# Exploring a minibinder interface on an exonuclease domain

The binder covered a mixed surface on the exonuclease domain-containing protein of an Oceanospirillaceae bacterium: a methionine-rich helical patch, a neighbouring strand bearing serines, and nearby acidic side chains. The binder itself was a three-helix miniprotein of 63 residues. All structures and binding outcomes described here were computed, and none was measured.

Target sequence: MTDSSLALFIAIETCPEEPYYPIAAAWTLADGSIKSSLILADDNWPPHLCYSDHLSGDMISAMGHSVKDVLLEMNDDLDACHVVGHGDFTPAQGLEHLVDALDIELSFELSTRHEDVSELLGDDWRDELQDLAHETGLDLLQAEDQVRIMQLCWARRNGHL

Starting binder: MTKREKHDRRSFQYLKKVIRERGAEKGIDPEAVEAAIRDAREVYEAGGSAYRMYPSVRRFLAQ

The two are predicted to dock like this:
């Protein structure tokens, strides 16, 4: 009987073109609040493959954090925790680009496996996330809203709505 | 002033600029424009970082 049952979620937005370089990330804190960041492209990534259809390059340049700063912030916030993302919201290639850009490893455990997602969100979680997005008006294309919808799904399943 | 504090100040100044520009572009009620700026300011003044200011106004900027 502990308060440590709070689920932690992460989402990564990427450029729509291969190899899907990341442009934004969002994650939950233990208090239920959400952090998000635009991501400044790593110097080794081709600039023409580091864009977003819905975020201006000016905004990314002005407000983005470096890959290193984002990884360090996530590691500080999520250290030693179990964190869940699913492949539709946490594309494996986007996450791999973040990790591969630096000699810094994650300090938390991340799973995008269906078994781990469904344990928190239920077997029908894909349909539930779509239903919640429709009900709330939150945008499944935005990392912050993806994380919020997963939180709402978890909270509904656990009777906290 | 630390690197993070400088980034946060720049982010807040930038958010004010783009919120006003978006309001003018879309003809949004000036009260709604100022409310969005107030939301970002409250996060900034409470010691929140750029990691929290952007979530507070992202939906305004998307309209």
């Amino acid at each position: 009987m502990t308060d440590s049952s709070l689920a932690l979620f992460i989402a990564i937005e990427t450029c729509p073109e291969e190899p899907y370089y990341p442009i934004a990330a969002a994650w939950t804190l233990a208090d239920g609040s959400i952090k998000s960041s635009l991501i400044l492209a790593d110097d080794n990534w081709p600039p023409h493959l580091c864009y977003s259809d819905h975020l201006s390059g000016d905004m990314i340049s002005a407000m983005g954090h470096s890959v290193k700063d984002v990884l360090l912030e996530m590691n500080d916030d999520l250290d030693a925790c179990h964190v869940v993302g699913h492949g539709d919201f946490t594309p494996a290639q986007g996450l791999e680009h973040l990790v591969d850009a630096l000699d810094i490893e994650l300090s938390f455990e991340l799973s995008t496996r269906h078994e781990d997602v469904s344990e928190l969100l239920g077997d029908d979680w894909r349909d539930e996330l779509q239903d919640l997005a429709h009900e709330t008006g939150l945008d499944l294309l935005q990392a912050e809203d993806q994380v919020r919808i997963m939180q709402l799904c978890w909270a509904r399943r656990n009777g906290h709505l | 002033m630390t690197k993070r504090e400088k980034h946060d100040r720049r982010s807040f100044q930038y958010l004010k600029k783009v919120i006003r520009e978006r309001g003018a572009e879309k003809g949004i009620d000036p009260e709604a424009v100022e409310a969005a700026i107030r939301d970002a300011r409250e996060v900034y003044e409470a010691g929140g970082s750029a990691y929290r200011m952007y979530p507070s106004v992202r939906r305004f900027l998307a309209q």

At the start, the binder's first helix laid H7, S11, Y14 and L15 against target M63, while its K3 and R4 formed salt bridges with target D69 and E73, respectively. From the third helix, Y51 rested on target S36 and S37, and Y54 on target L55, M59 and M63. Each variant was made from the best design up to that point, called the working design.

## 1. D8->N and P55->V

With D8->N and P55->V, predicted affinity went sharply up, and this variant became the working design. Position 8, in helix 1, had no steady target contact before or after. In helix 3, P55 had none either, and V55 only grazed target Q142. The gains lay nearby: binder R52 packed against target E144, and binder Y54 reached target L38 and hydrogen-bonded to the backbone of target S56. Proline lacks the backbone NH that helices use for hydrogen bonding, so replacing it may have seated helix 3 better, although the two mutations were not separated.

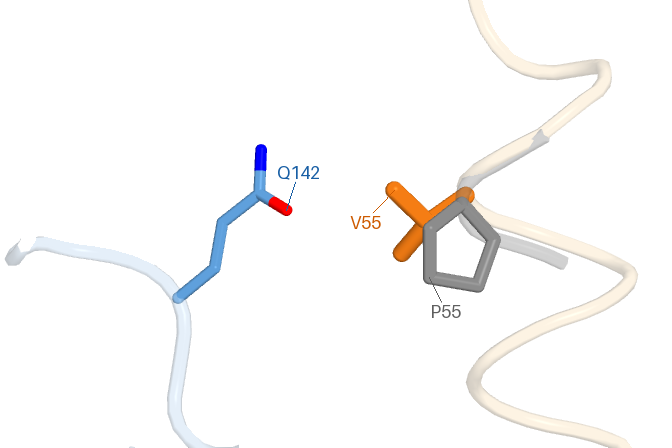
P55->V near target Q142, with the old binder laid onto the new pose; old side chains are gray, new ones orange and target residues blue. Dashes in these pictures mark polar contacts in a single prediction; the text follows the consensus of the predictions, so the two can differ.

## 2. R4->K and A50->L

The consequence of R4->K and A50->L was much weaker predicted binding, with no reliable placement of the binder. In helix 1, R4 had formed a salt bridge with target E73, packed against target K35, and hydrogen-bonded to target S37 and the S36 backbone. Lysine keeps the charge but lacks arginine's broad array of hydrogen-bond donors. In helix 3, A50 had sat against target M63, where leucine may have been too bulky.

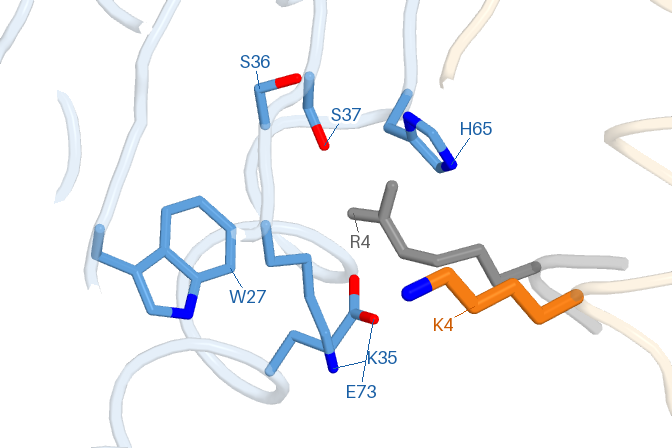
R4->K near target K35, S36, S37 and E73, with the variant laid onto the earlier design's pose.

## 3. S11->I and L61->V

In terms of predicted binding, S11->I and L61->V made the binder far inferior to the working design. I11 packed against target M63 as serine had, while V61, late in helix 3, gave up a faint contact with target M59. Elsewhere, binder Y51 lost its hydrogen bond to target E13 and its packing against target A24 and S36. New contacts from binder S49 to target E144 and binder Y51 to target Q142 suggested a shift to a less favorable seat.

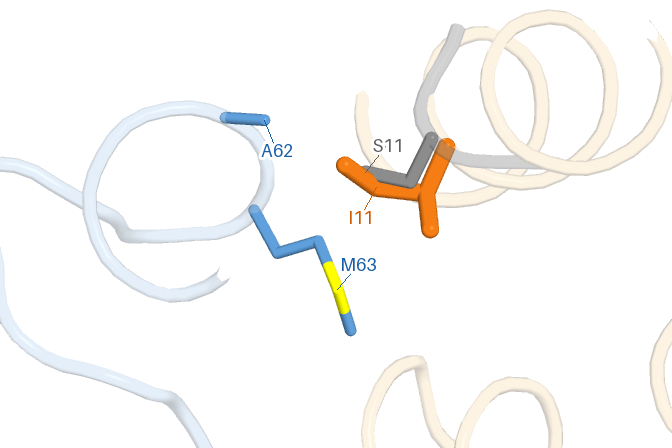
S11->I beside target A62 and M63.

## 4. V55->R and A62->R

The pair V55->R and A62->R, both in helix 3, stood far below the working design in predicted binding. R55 turned a light touch on target Q142 into packing and a hydrogen bond, and formed a salt bridge with target D145. R62 brushed target D53 and H54, where alanine had made no steady contact. However, binder R52 lost its own bridge to D145, and binder Y51 left target S36 and S37. The new contacts may have displaced more valuable ones.

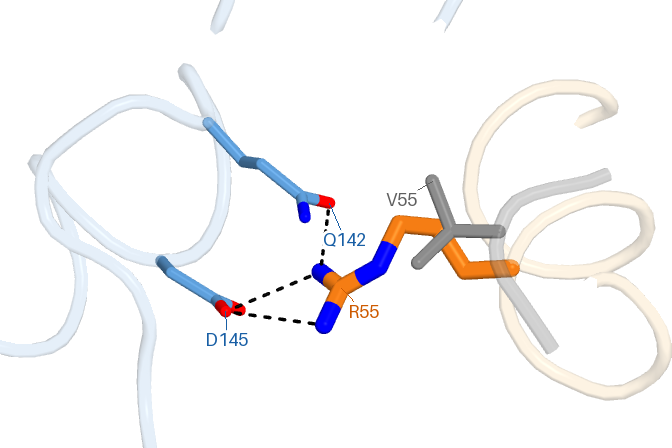
V55->R with target Q142 and D145.

## 5. S11->R and S49->E

The binder bearing S11->R and S49->E was predicted to underperform the working design badly, and its position on the target was uncertain. S11 had nestled against target M63, and S49, in the loop before helix 3, had hydrogen-bonded to target S36. Long, charged side chains need both room and water, which either site may have been unable to offer.

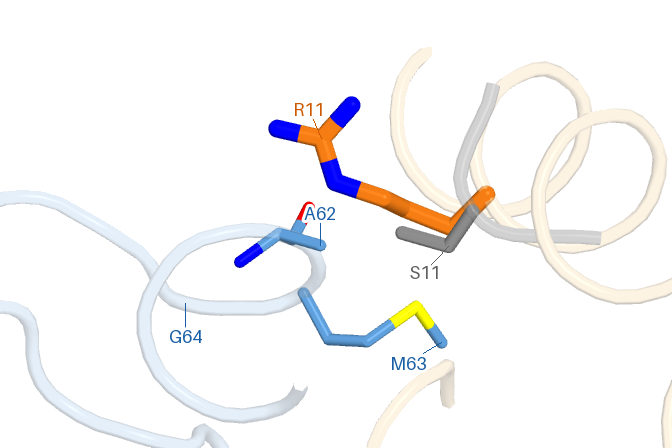
S11->R beside target A62, M63 and G64.

## 6. H7->T and Y51->N

The H7->T and Y51->N variant was expected to bind far more weakly than the working design. Binder Y51 had packed against target E13, A24, S36, S37, L38, L55 and E144, with hydrogen bonds to E13 and the target's A143 backbone. Asparagine merely skimmed this region, probably being too short to fill it. T7 stayed against target H65 but lost histidine's packing and backbone hydrogen bond with target M63. Binder Y54 and R58 also lost their hydrogen bonds to the target backbone.

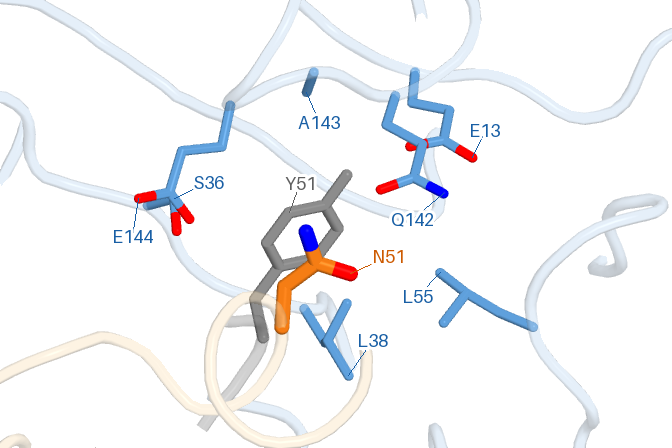
Y51->N among target E13, S36, L38, L55, Q142, A143 and E144.

## 7. Q13->E and R22->Y

With Q13->E and R22->Y, predicted affinity went up, and both mutations were carried into the working design. Neither of these helix 1 positions touched the target steadily, before or after, so the contacts did not explain the gain. Both changes made the binder less positive, which might suit an acidic target, but that remained a conjecture.

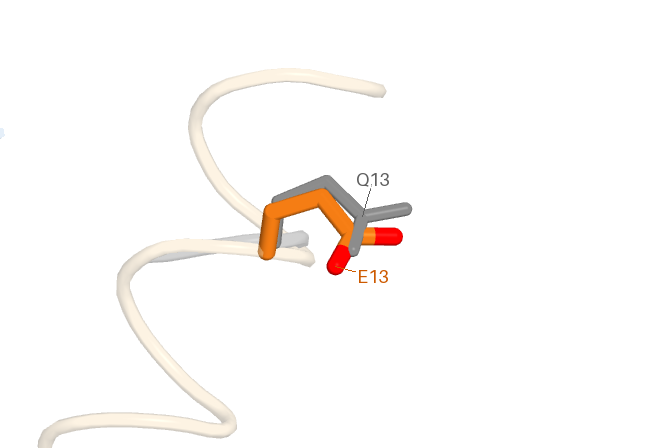
Q13->E on the binder, with no target residue close enough to be drawn.

## 8. Y14->W and R52->E

The result of Y14->W and R52->E was a large loss of predicted binding, and no trustworthy complex emerged. Y14 had lain across target M59, A62 and M63, a patch that the larger tryptophan may have fitted poorly. R52 had packed against target E144 and paired with target D145. Glutamate there would be expected to face repulsion from both acids.

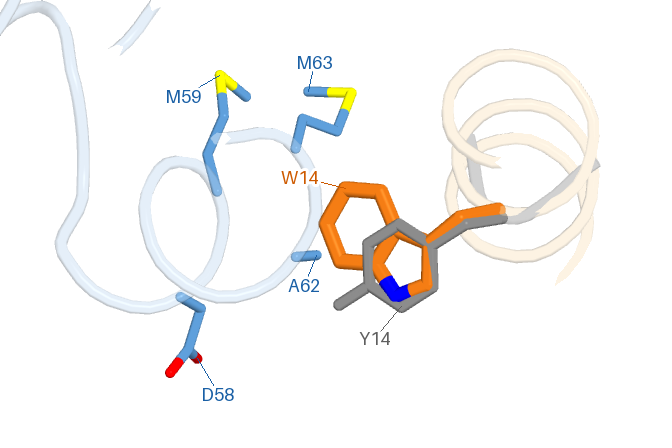
Y14->W beside target D58, M59, A62 and M63.

## 9. S49->N and Y51->Q

For modelled binding, S49->N and Y51->Q left the binder far behind the working design, without a dependable pose. S49 had hydrogen-bonded to target S36, and Y51 had reached target E13 and A143 while packing against the surrounding residues. Amides can also form hydrogen bonds, but glutamine offers no broad aromatic face, and asparagine may not have reproduced serine's short reach.

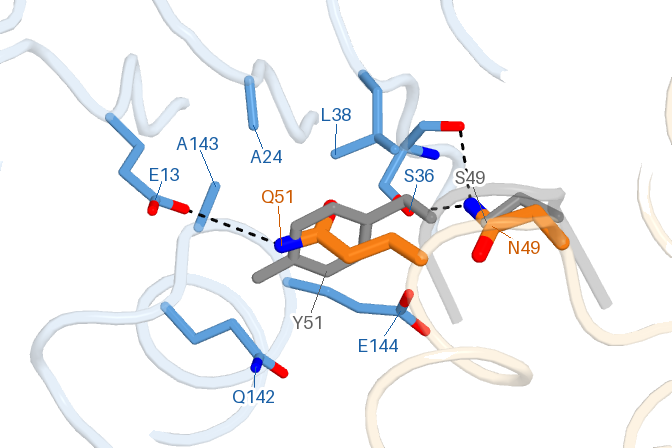
Y51->Q and S49->N with target E13, A24, S36, L38 and A143.

## 10. Y14->F and L61->W

The combination of Y14->F and L61->W ranked far beneath the working design in the predictions. F14 kept target A62 and M63 but lost M59. That methionine instead packed against binder V18 and W61, whereas L61 had only grazed it. Binder R58 traded its hydrogen bond to the target's H54 backbone for a salt bridge with target D139. The added hydrophobic bulk or the missing hydroxyl may have shifted this edge of the interface unfavorably.

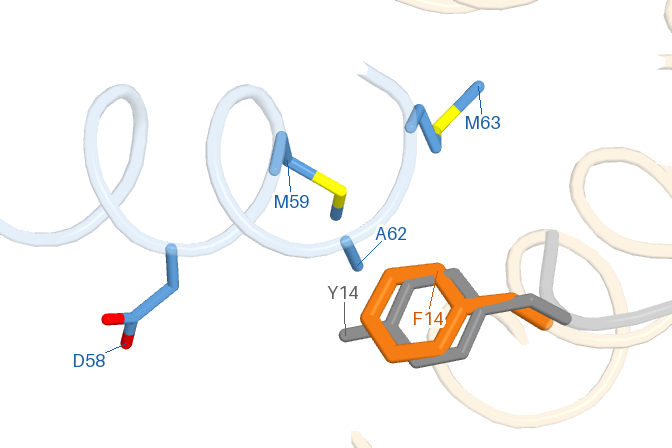
Y14->F beside target D58, M59, A62 and M63.

## 11. S11->E and Y14->S

The binder carrying S11->E and Y14->S fell far short of the working design in predicted binding and could not be placed with confidence. Both original residues had rested on target M63, with Y14 also covering target M59 and A62. Serine would leave much of that nonpolar patch bare, while glutamate would bring a charge up against it. Either could have caused the loss.

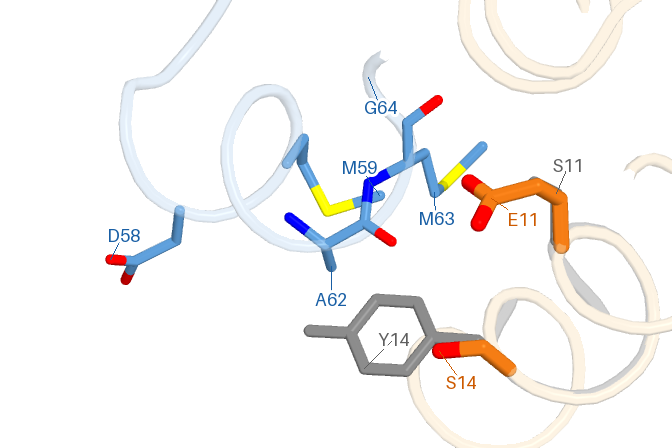
Y14->S and S11->E near target M59, A62 and M63, with the variant laid onto the earlier design's pose.

## 12. S49->D and Y51->F

The S49->D and Y51->F variant was predicted to bind much less tightly than the working design. D49 still touched target S36, but its hydrogen bond moved to target H65. F51 packed against target L38, L55 and Q142, without tyrosine's hydrogen bonds to target E13 and A143. Binder Y54 lost its hold on target L38 and S56, and binder R52 came near the like-charged target R148. The tyrosine hydroxyl plausibly helped position the ring, though the aspartate could also have moved it.

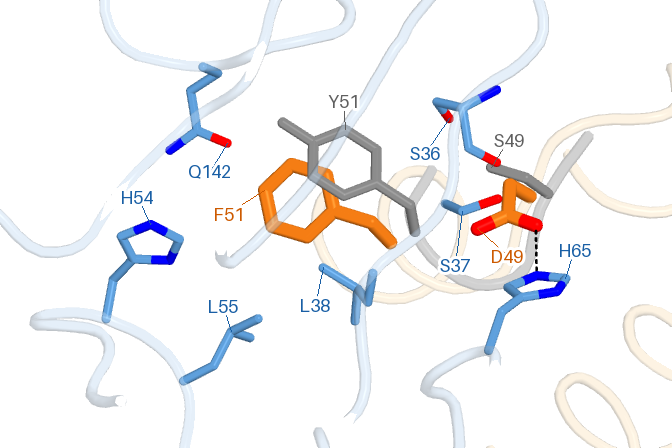
Y51->F and S49->D with target S36, L38, L55, H65 and Q142.

## 13. R38->E and V55->R

With R38->E and V55->R, computed affinity went steeply down. Position 38, in helix 2, had no steady target contact in either form. Where valine had grazed target Q142, R55 packed against it and again paired with target D145, but binder Y51 lost target S37 and binder Y54 lost target L38. Both variants containing R55 thus disturbed tyrosine packing, hinting that the extra salt bridge came at too high a price.

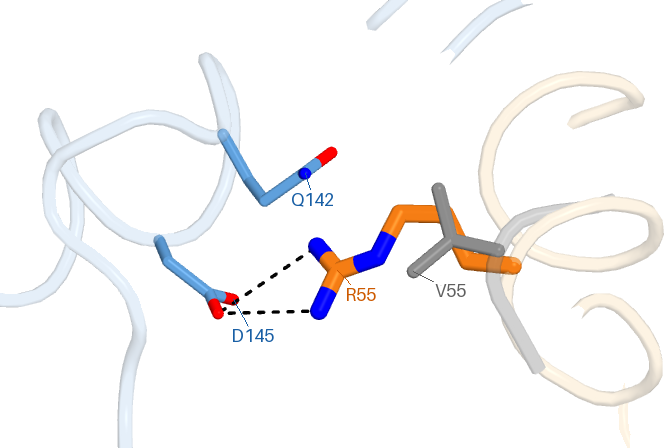
V55->R beside target Q142 and D145.

## 14. H7->L and S11->I

The effect of H7->L and S11->I was greatly weakened predicted binding, with no convincing docked arrangement. H7 had packed against target M63 and H65 and hydrogen-bonded to the M63 backbone, which a leucine side chain cannot do. Isoleucine added branched bulk where S11 had met the same methionine. Greater hydrophobicity alone was apparently not enough at this patch.

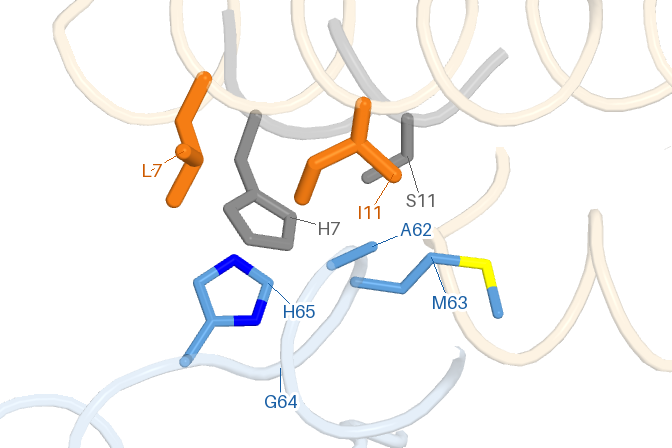
H7->L and S11->I with target A62, M63, G64 and H65.

## 15. K3->Q and R58->L

In terms of expected affinity, K3->Q and R58->L made the binder much poorer than the working design. Neutral Q3 lost the salt bridge to target D69, and neighbouring binder R4 stopped packing against target K35. In helix 3, R58 had packed against target H54 and hydrogen-bonded to its backbone, whereas leucine only brushed target H54 and Q142. Each mutation removed a polar link, so either could have been responsible.

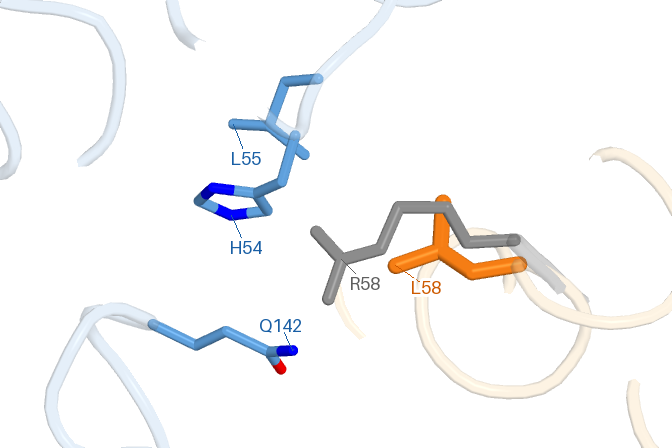
R58->L near target H54, L55 and Q142.

## 16. A24->K and R58->Q

The pair A24->K and R58->Q roughly matched the working design in predicted binding and was not carried forward. Binder position 24, in helix 1, made no steady target contact either way. Q58 lost arginine's packing against target H54 but kept the backbone hydrogen bond, and binder Y54 gained a hydrogen bond to target S56. Set beside the leucine variant, this suggested that hydrogen bonding mattered more than charge at position 58.

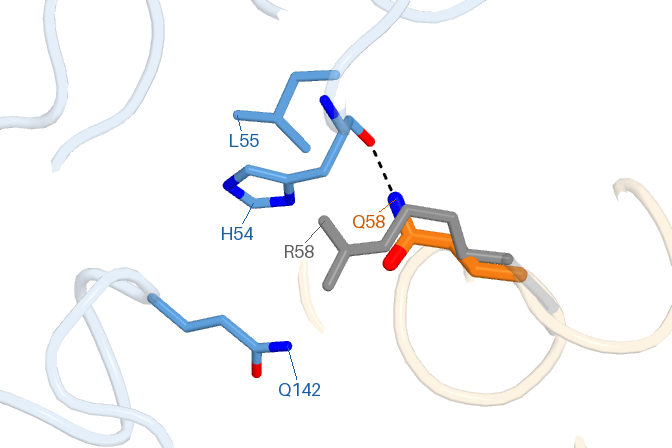
R58->Q near target H54, L55 and Q142.

## 17. A50->R and R52->K

The binder bearing A50->R and R52->K was predicted to perform far worse than the working design, and its binding mode was unresolved. A50 had lightly touched target M63, and arginine, like leucine earlier, may have been too large there. K52 kept a positive charge but might not have reproduced arginine's packing against target E144 or its bridge to target D145.

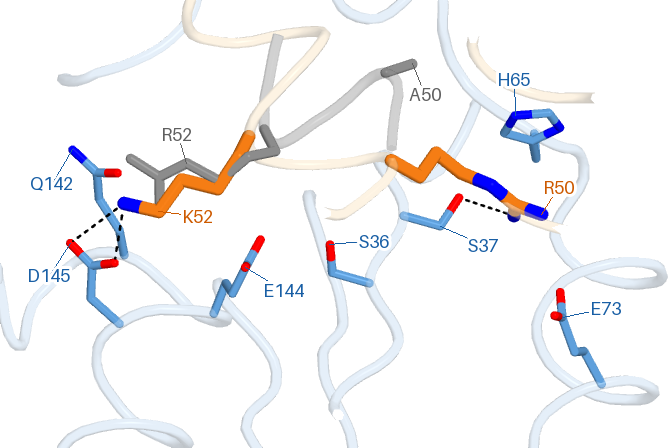
R52->K and A50->R with target S36, H65, E73, E144 and D145.

## 18. E13->Q and V55->P

The E13->Q and V55->P variant, which restored two of the binder's starting residues, was expected to bind far more weakly than the working design. Binder position 13 still had no steady contact, and proline lost valine's light touch on target Q142. Binder Y54 lost target L38, while binder Y51 shifted its packing from target E13 and S37 to Q142 and A143. This fitted the idea that proline unsettled helix 3, though again it had not changed alone.

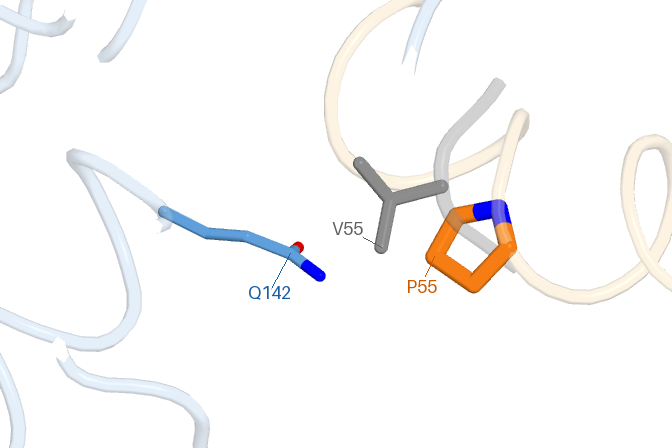
V55->P near target Q142.

## 19. H7->A and Y51->L

With H7->A and Y51->L, predicted affinity dropped sharply, and no pose was credible. Alanine removed the ring that had contacted target M63 and H65. Leucine kept position 51 hydrophobic but offered neither a flat ring nor a hydroxyl for target E13 and A143. Both sites probably needed packing and hydrogen bonding together.

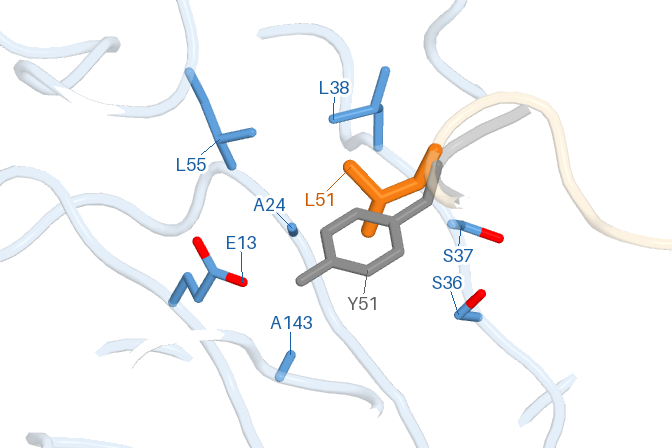
Y51->L among target E13, A24, S36, L38 and A143, with the variant laid onto the earlier design's pose.

## What this target wants from a binder

The best design was variant 7, which carried D8->N, Q13->E, R22->Y and P55->V. It was predicted to bind far better than the starting design, with a confidently modelled interface.

Final binder: MTKREKHNRRSFEYLKKVIREYGAEKGIDPEAVEAAIRDAREVYEAGGSAYRMYVSVRRFLAQ

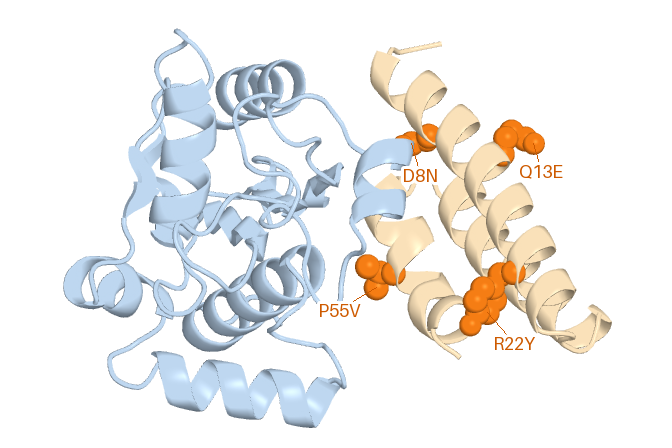
The whole final complex, with the target pale blue, the binder pale orange and side chains that differ from the start as orange spheres.

On helix 3, the predictions favored tyrosine at binder position 51, with its ring against target A24, S36, S37, L38 and L55 and hydrogen bonds to target E13 and the A143 backbone. Beside it, they favored R52 for target E144 and D145, valine over proline or arginine at 55, and a hydrogen-bond donor, arginine or glutamine, at 58 for the target's H54 backbone. Binder Y54, never mutated, joined target L38 and L55 to the methionine patch.

On helix 1, they favored H7, a small S11 and Y14 around target M63, alongside the untested L15, with K3 and R4 facing target D69 and E73. Small side chains were also preferred at binder S49 and A50.

Because mutations came in pairs, these preferences for single positions remain inferences. Taken together, the predictions argued against enlarging the small interface residues, replacing the contacting rings, placing acids opposite the target's acids, and adding new contacts at the expense of those made by binder Y51 and Y54.